Interviewer: The target is a DHH family phosphoesterase from Citrobacter.

Target sequence: MIYVIGHLNPDSDAICTAMMTARWLTLRGQEAVAFRTGEANRETQFIFAQAGLPIPERLSVPLTDRDVWLVDFTEPVQGPDSLAQSNVVGIIDHHRLGGLITRLPPEVWVKPVGSSATLLWQLMTDAIRKQLSPAEATLLLG

Starting minibinder: MKRIIKKVEYKGREFLIVIYVDEDGNADWAVVQFQKKNGKYELYQAYDKEDAVNVFLDALEEEGYDPVGLYEEVEEL

This is the structural model for those sequences.
Amino acid sequence: MIYVIGHLNPDSDAICTAMMTARWLTLRGQEAVAFRTGEANRETQFIFAQAGLPIPERLSVPLTDRDVWLVDFTEPVQGPDSLAQSNVVGIIDHHRLGGLITRLPPEVWVKPVGSSATLLWQLMTDAIRKQLSPAEATLLLG
Amino acid sequence: MKRIIKKVEYKGREFLIVIYVDEDGNADWAVVQFQKKNGKYELYQAYDKEDAVNVFLDALEEEGYDPVGLYEEVEEL
């Protein structure tokens, strides 16, 4: 199972992108689940309420030796302490890369666009985009 | 958007240049995945294909390798 997480003190981009990255990976035939790494702020709560979708649960286990997909960050100090002992298998981010060392080469999608959610939308094929509900598409576009 | 991955091996280590190609076929962003001496990978950002080549060569020089022998392989990217 792939653990999909954003940075500590997550904003709406981190949480929305984590959820939709897990959805994208699932549509590609992988087992992936998104978790939040902190409290969802009021903006994030509003976005998920309007979409009618549940906010990802809080990460409650150490990431040691687990497969991890990072969204919206790559600097290790922005993530949980156990991230250093994890197996990073993928990255979606719109920031500059910083300080990440991995066991194997991850699947990397890093480009200076307006948000990580925008990048995820741009990298999706038309076939995957068509499988998203209107609510899911709104999380990426709205 | 698509990714093109060019793999180069030098002295038993793997180097990957990941190139992002837009819908028009233009390559406009890249990442270098450099395998360190301990077998783990460090990721470097690049602005385009030419910058990725320079980042890759700089990373080799930092580990004491002569990048000239690899220059021809990377030019084919």

Designer: The structures are computed, so every effect on binding is a prediction rather than a measurement.

Interviewer: Is the M1→R/L43→M design worse at binding than the starting one?

Designer: No, they're predicted to be comparable. On the binder's fourth strand, M43 keeps leucine's contacts with target P106 and V108 and adds I91, L97 and L100. At the binder's tip, arginine gives up methionine's packing against target W109 and L119 and sits near the like-charged target R129. Gain and loss may cancel. The starting design remains the current lead.

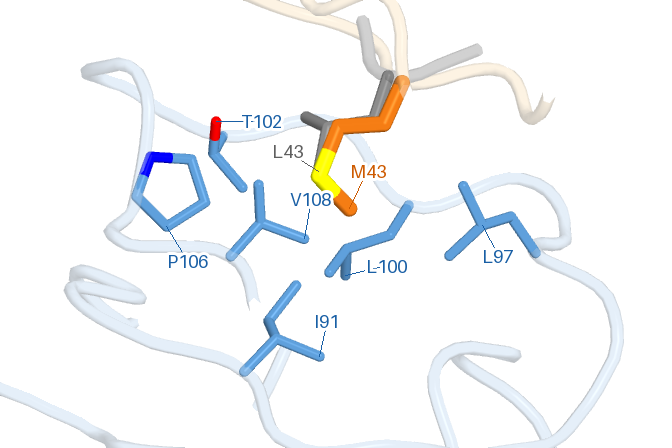
L43→M near target L97, P106 and V108, with the old side chain gray, the new one orange and target residues blue. The close-ups each come from a single predicted structure, whose polar contacts are dashed; the text counts only contacts that most of the models share.

Interviewer: Does Q33→E/V53→I compromise binding relative to the current lead?

Designer: No, it's a predicted improvement, and both mutations carry forward. On the third strand, E33 still rests against target P105 but loses glutamine's hydrogen bond to the P106 backbone. Helix position 53 makes no steady target contact either way. Binder V18 now meets target V108, and binder Q45 bonds to the target's H95 backbone. The fit may have shifted favorably, but neither mutation can be credited alone.

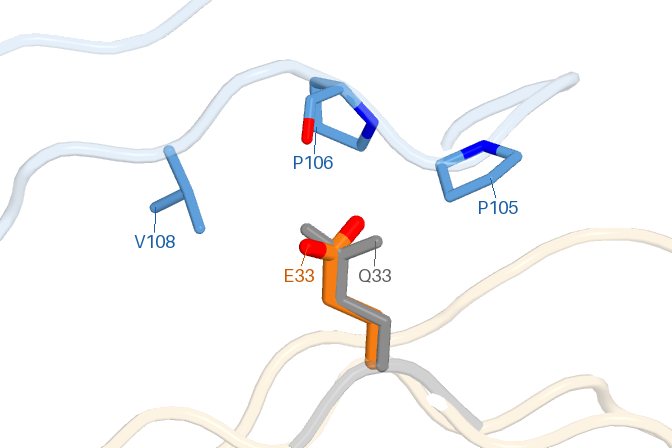
Q33→E beside target P105, P106 and V108.

Interviewer: After R3→M/V18→I/E23→K, does binding go down?

Designer: Yes, it's predicted to go down. First-strand M3 lies against target W109 as arginine did, but second-strand I18 only grazes target V108, where valine packed. Loop residue 23 loses a faint contact with target R129. The branched isoleucine may fit less well despite its extra carbon.

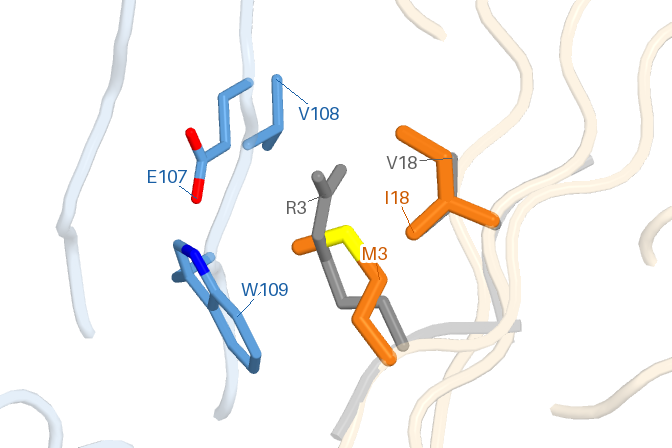
R3→M/V18→I with target E107, V108 and W109.

Interviewer: True or false: V31→F/K40→M would boost affinity.

Designer: False; predicted affinity falls. Third-strand F31 still contacts target L97 and V108, and fourth-strand M40 extends from target I101 to T102 and R103. However, binder V18 and Q45 lose their recently gained contacts. The bulky ring may push neighboring residues away from the target.

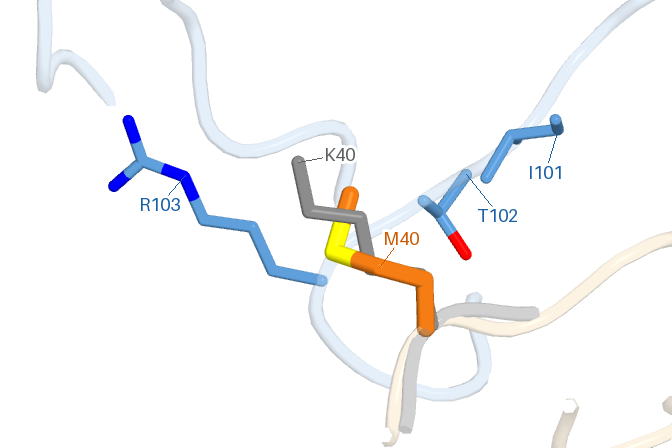
K40→M with target I101, T102 and R103.

Interviewer: If we introduced M1→S/Y20→K, should we expect improvement?

Designer: No, expect a large decline. Binder M1 packed against target W109, L119 and L123, while serine hardly reaches W109. Second-strand Y20 covered target V108, W109 and V110 and hydrogen-bonded to their strand's backbone; lysine keeps only the V108 bond. Binder D28's salt bridge to target K111 also disappears. Polar replacements probably leave this hydrophobic patch poorly covered.

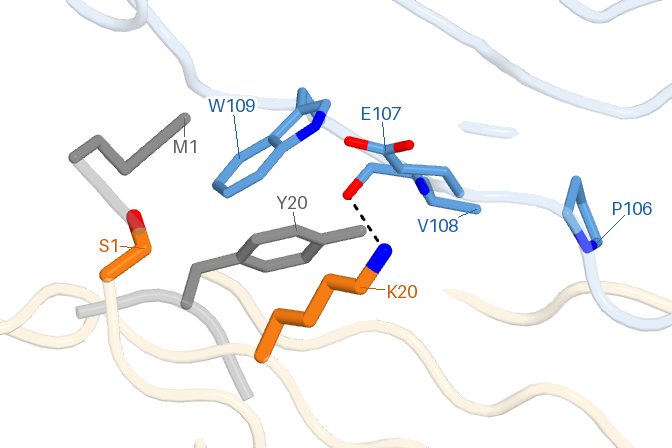
Y20→K/M1→S near target V108 and W109, with the old binder overlaid on the new pose.

Interviewer: Is Y41→I/Y47→K worse at binding than the current lead?

Designer: Yes, it's predicted to be worse. Fourth-strand I41 keeps tyrosine's backbone hydrogen bond with target T102 and its packing against L104 and P105. Loop position 47 loses only a glancing contact with target R96, though lysine could repel that arginine. Further away, binder M1 and Y20 lose backbone bonds to target Q122 and V110, suggesting a shifted fit despite some new contacts.

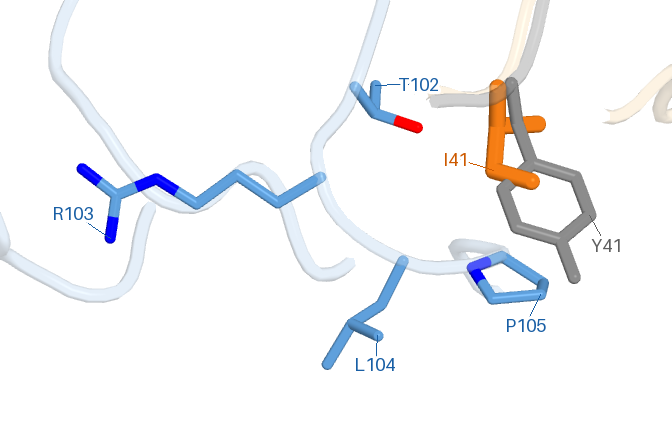
Y41→I beside target T102, L104 and P105.

Interviewer: Does E23→Q/V31→F compromise binding?

Designer: Yes, according to the prediction. Binder Q23 loses a marginal contact with target R129, and F31 retains target V108 but not L97. Binder V18 and Q45 again lose contacts, as does M1. Both designs with F31 decline, which suggests the ring is too large here.

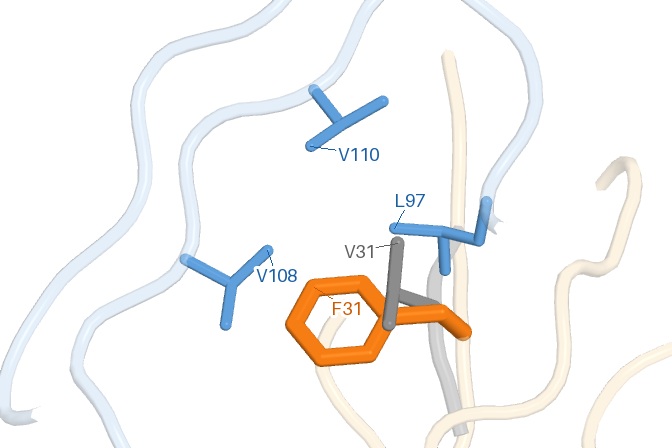
V31→F among target L97, V108 and V110.

Interviewer: With V31→N/E33→Y, does binding drop?

Designer: Yes, the modeled binding drops. Binder Y33 keeps target P105 and adds V108 packing and a bond to the P106 backbone. But N31 only brushes target L97 and V108, which valine packed against. A polar amide probably suits those oily side chains poorly.

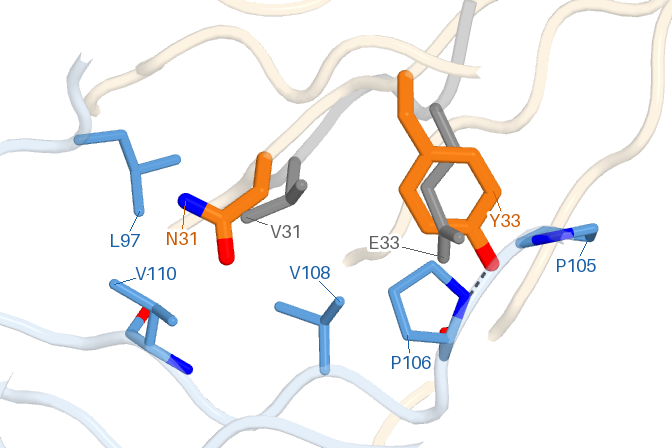
E33→Y/V31→N near target L97, P105, P106 and V108.

Interviewer: True or false: E23→M/Y41→K/Y44→F would raise affinity.

Designer: False; predicted affinity falls sharply, and no reliable bound arrangement emerges. Binder E23 and fourth-strand Y44 had only faint contacts, with target R129 and L97 respectively. Y41 lay against target L104 and P105, so putting a charge there is my main suspect, though unproven.

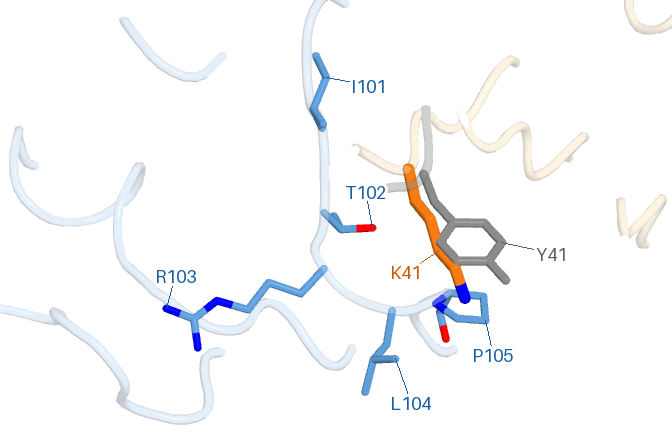
Y41→K near target L104 and P105, with the variant overlaid on the earlier design's pose.

Interviewer: Should we expect R3→H/L43→M to improve the binder?

Designer: No, expect a steep decline, with no trustworthy placement on the target. Binder R3 packed against target W109, and L43 against P106. M43 appeared earlier in a comparable design, so histidine or the combination may be responsible, although the lead has changed since then.

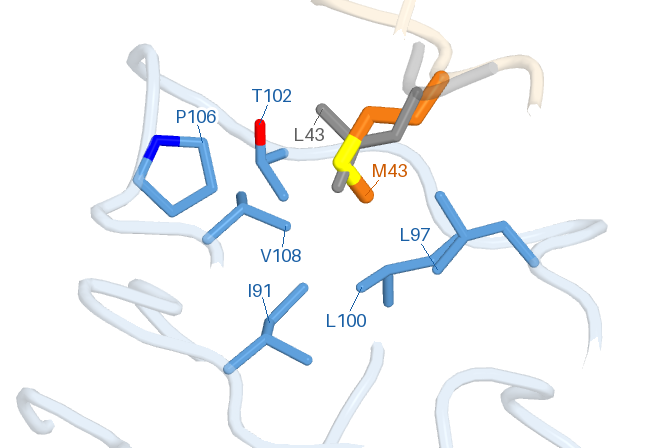
L43→M with target I91, L97, L100, P106 and V108.

Interviewer: Is K2→I/D28→N/E33→D worse than the current lead?

Designer: Yes, far worse in the prediction, and its position on the target is uncertain. First-strand K2 scarcely touched target W109. Neutral asparagine cannot reproduce loop residue D28's salt bridge to target K111, and the shorter D33 may not reach target P105. Either could matter.

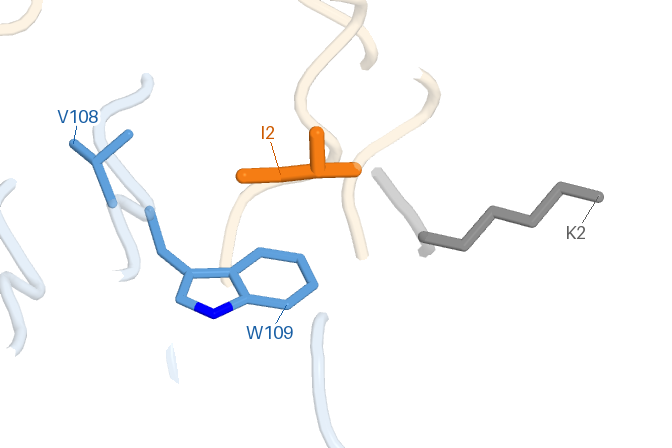
K2→I near target V108 and W109, with the variant overlaid on the earlier design's pose.

Interviewer: Does R3→N/L16→Y/K40→E compromise binding?

Designer: No, it's predicted to improve, and this becomes the current lead. Each position keeps its target partner: W109 for N3, P105 for second-strand Y16, and I101 for E40. Binder Q45 even loses its bond to target H95. Aromatic rings often stack well on proline, and glutamate may suit the nearby target R103 better than lysine, but the contacts establish neither explanation.

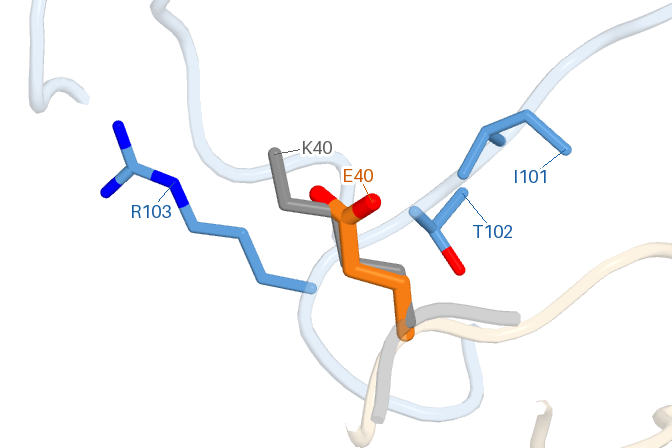
K40→E near target I101, T102 and R103.

Interviewer: After K2→Y/E40→V, does binding weaken?

Designer: Yes, it's predicted to weaken greatly. Binder Y2 grazes target W109 just as lysine did, and V40 still packs against target I101. The contacts don't explain this decline. Both mutations remove a charge, so electrostatics might contribute.

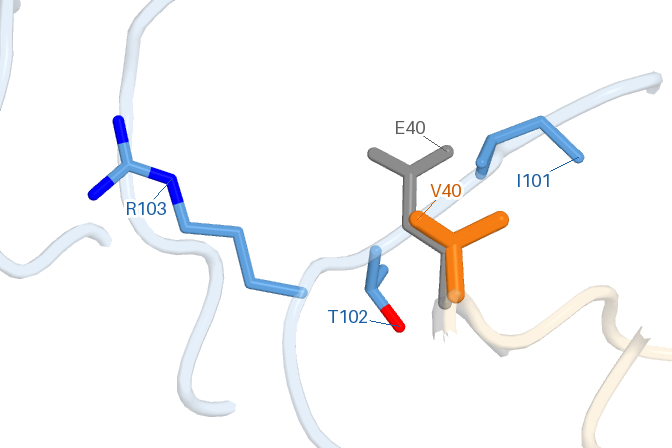
E40→V near target I101, T102 and R103.

Interviewer: True or false: V31→I/K36→S would strengthen binding.

Designer: False; predicted binding is much weaker. Binder I31 still meets target L97 and V108, while third-strand position 36 loses a faint contact with I101. Despite gains elsewhere, binder V18, E33 and E42 lose their packing against target V108, P105 and I101 respectively. Even one extra carbon at 31 may disturb how the sheet sits.

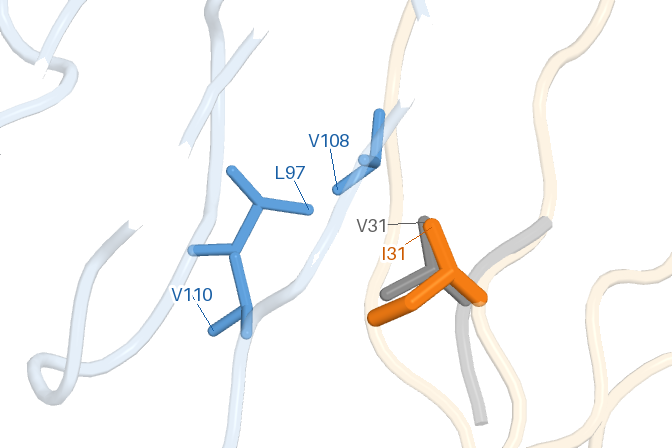
V31→I among target L97, V108 and V110.

Interviewer: If we introduced M1→Y/Q45→I, should we expect a better binder?

Designer: No, expect a much poorer one. Binder M1 touched target W109, K111, L119 and L123 and made a backbone bond with Q122; tyrosine retains only K111. Fourth-strand I45 still packs against target R96 and L97 but loses glutamine's hydrogen bond to the L97 backbone. Both losses plausibly contribute, since a rigid ring adapts less readily than methionine and isoleucine has no polar tip.

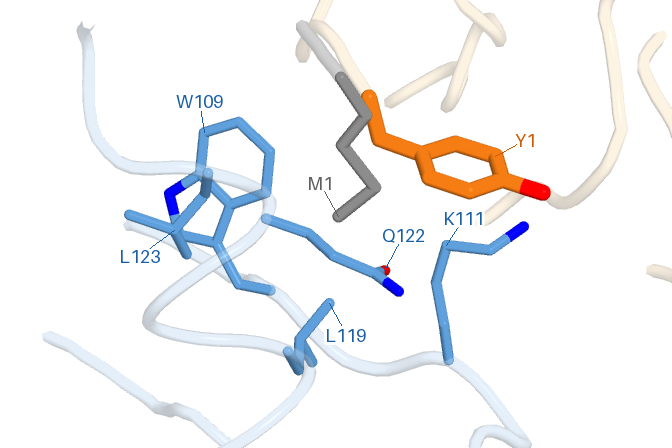
M1→Y with target W109, K111, L119, Q122 and L123.

Interviewer: Does E42→H/L43→D bind worse than the current lead?

Designer: Yes, it's predicted to be far worse, with no dependable model of the complex. These fourth-strand neighbors packed against target I101 and P106. Aspartate at 43 would face a largely hydrophobic surface, probably a costly place for a charge, though histidine may contribute too.

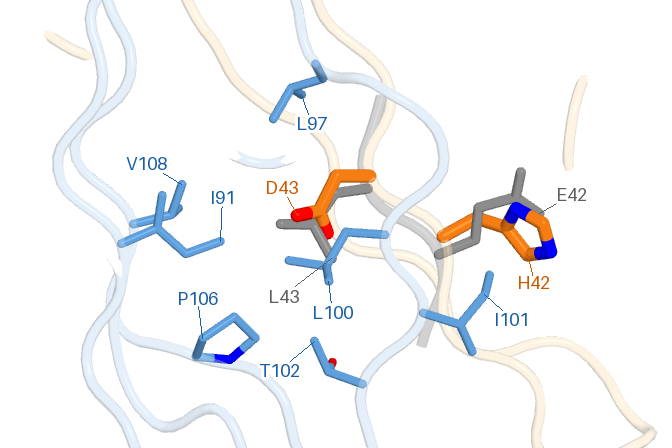
L43→D/E42→H near target L100, I101 and P106, with the variant overlaid on the earlier design's pose.

Interviewer: Does N3→F/D28→N compromise binding?

Designer: Yes, severely in the prediction. Binder F3 contacts target W109 as asparagine did, but N28 merely skims target K111, and the salt bridge is gone. Binder M1 also loses its backbone bond with target Q122. Both designs with N28 fare badly, suggesting the negative charge matters.

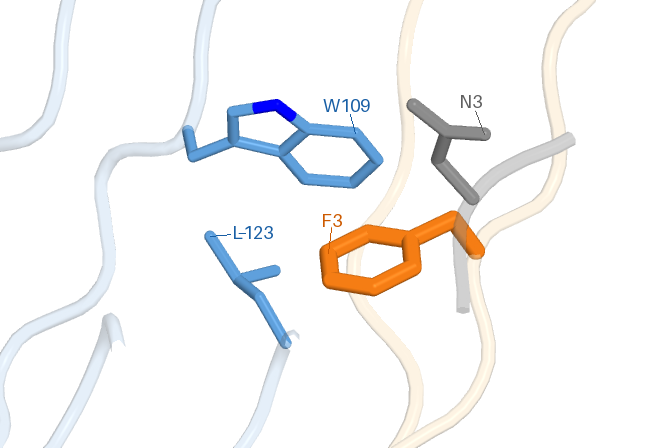
N3→F with target W109 and L123.

Interviewer: With A27→S/Y44→F, does binding go down?

Designer: No, it's predicted to go up, making this the current lead. Binder loop position 27 has no steady target contact before or after, and F44 only brushes target L97, like tyrosine. The contacts don't explain the gain; adding one hydroxyl and removing another might subtly adjust the binder itself. F44 evidently can be tolerated, despite appearing earlier in a much poorer design.

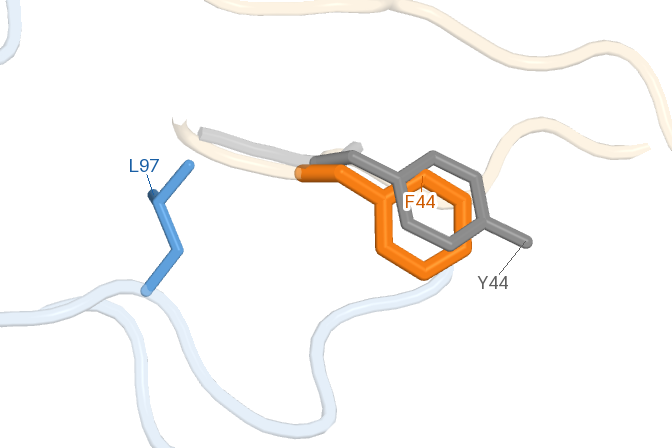
Y44→F beside target L97.

Interviewer: True or false: Y20→R/Y41→F would boost affinity.

Designer: False; predicted affinity drops steeply. Binder F41 preserves tyrosine's contacts with target T102, L104 and P105. R20, however, abandons the packing and backbone bonds along target V108 to V110 and lies against K111 instead. Together with the lysine design, that suggests a long, positive side chain cannot replace this tyrosine.

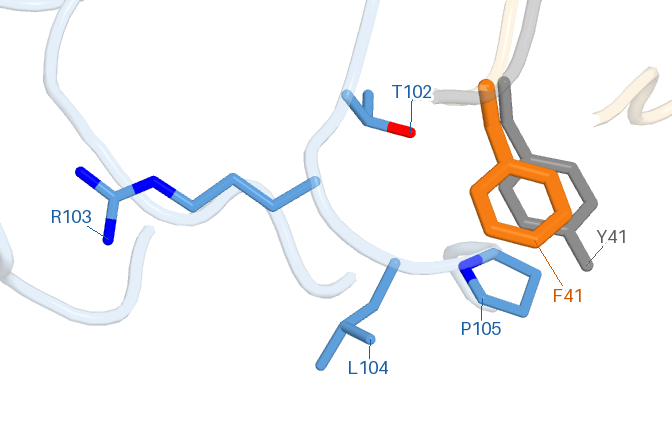
Y41→F beside target T102, L104 and P105.

Interviewer: Which design is best overall?

Designer: The one carrying R3→N/L16→Y/A27→S/Q33→E/K40→E/Y44→F/V53→I. It is predicted to bind far better than the starting design, with a confidently modeled interface.

Final sequence: MKNIIKKVEYKGREFYIVIYVDEDGNSDWAVVEFQKKNGEYELFQAYDKEDAINVFLDALEEEGYDPVGLYEEVEEL

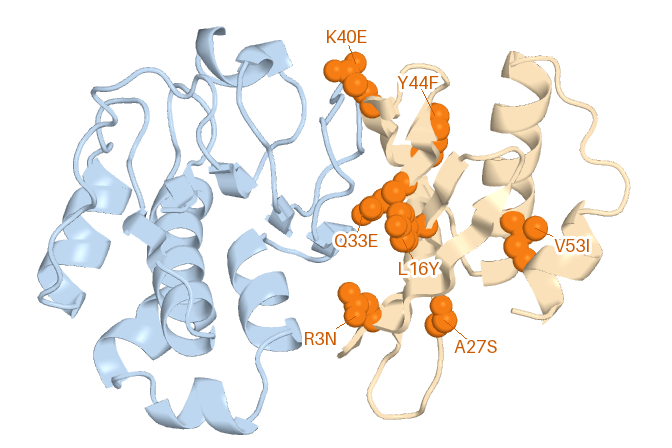
The final complex, with the target pale blue, the binder pale orange and side chains differing from the start as orange spheres.

Interviewer: What does this target want from a binder?

Designer: The predictions favor a sheet that covers the target's hydrophobic surface from L97 to V110, secured by backbone hydrogen bonds. Binder Y20 supplies both packing and bonds along target V108 to V110. Beside it, compact valines at 18 and 31 meet target V108, flexible M1 reaches target W109 and L119, and acidic D28 pairs with target K111.

Along the target's loop, they favor binder tyrosines at 16 and 41 against P105, with the backbone of 41 bonded to T102. They also favor a hydrophobic residue at 43 against target P106, and Q45 bonding to the L97 backbone. Binder N3, E33 and E40 belong to improved designs, though their individual contributions are unknown.

The predictions argue against positive charge at binder positions 20 and 41, aspartate at 43, a neutral residue at 28, serine or tyrosine at 1, and larger or polar residues at 31. Since mutations always come in groups, these preferences are inferences. Extra contacts at one position are not enough: several poorer designs gain them while losing others, often the one between binder V18 and target V108.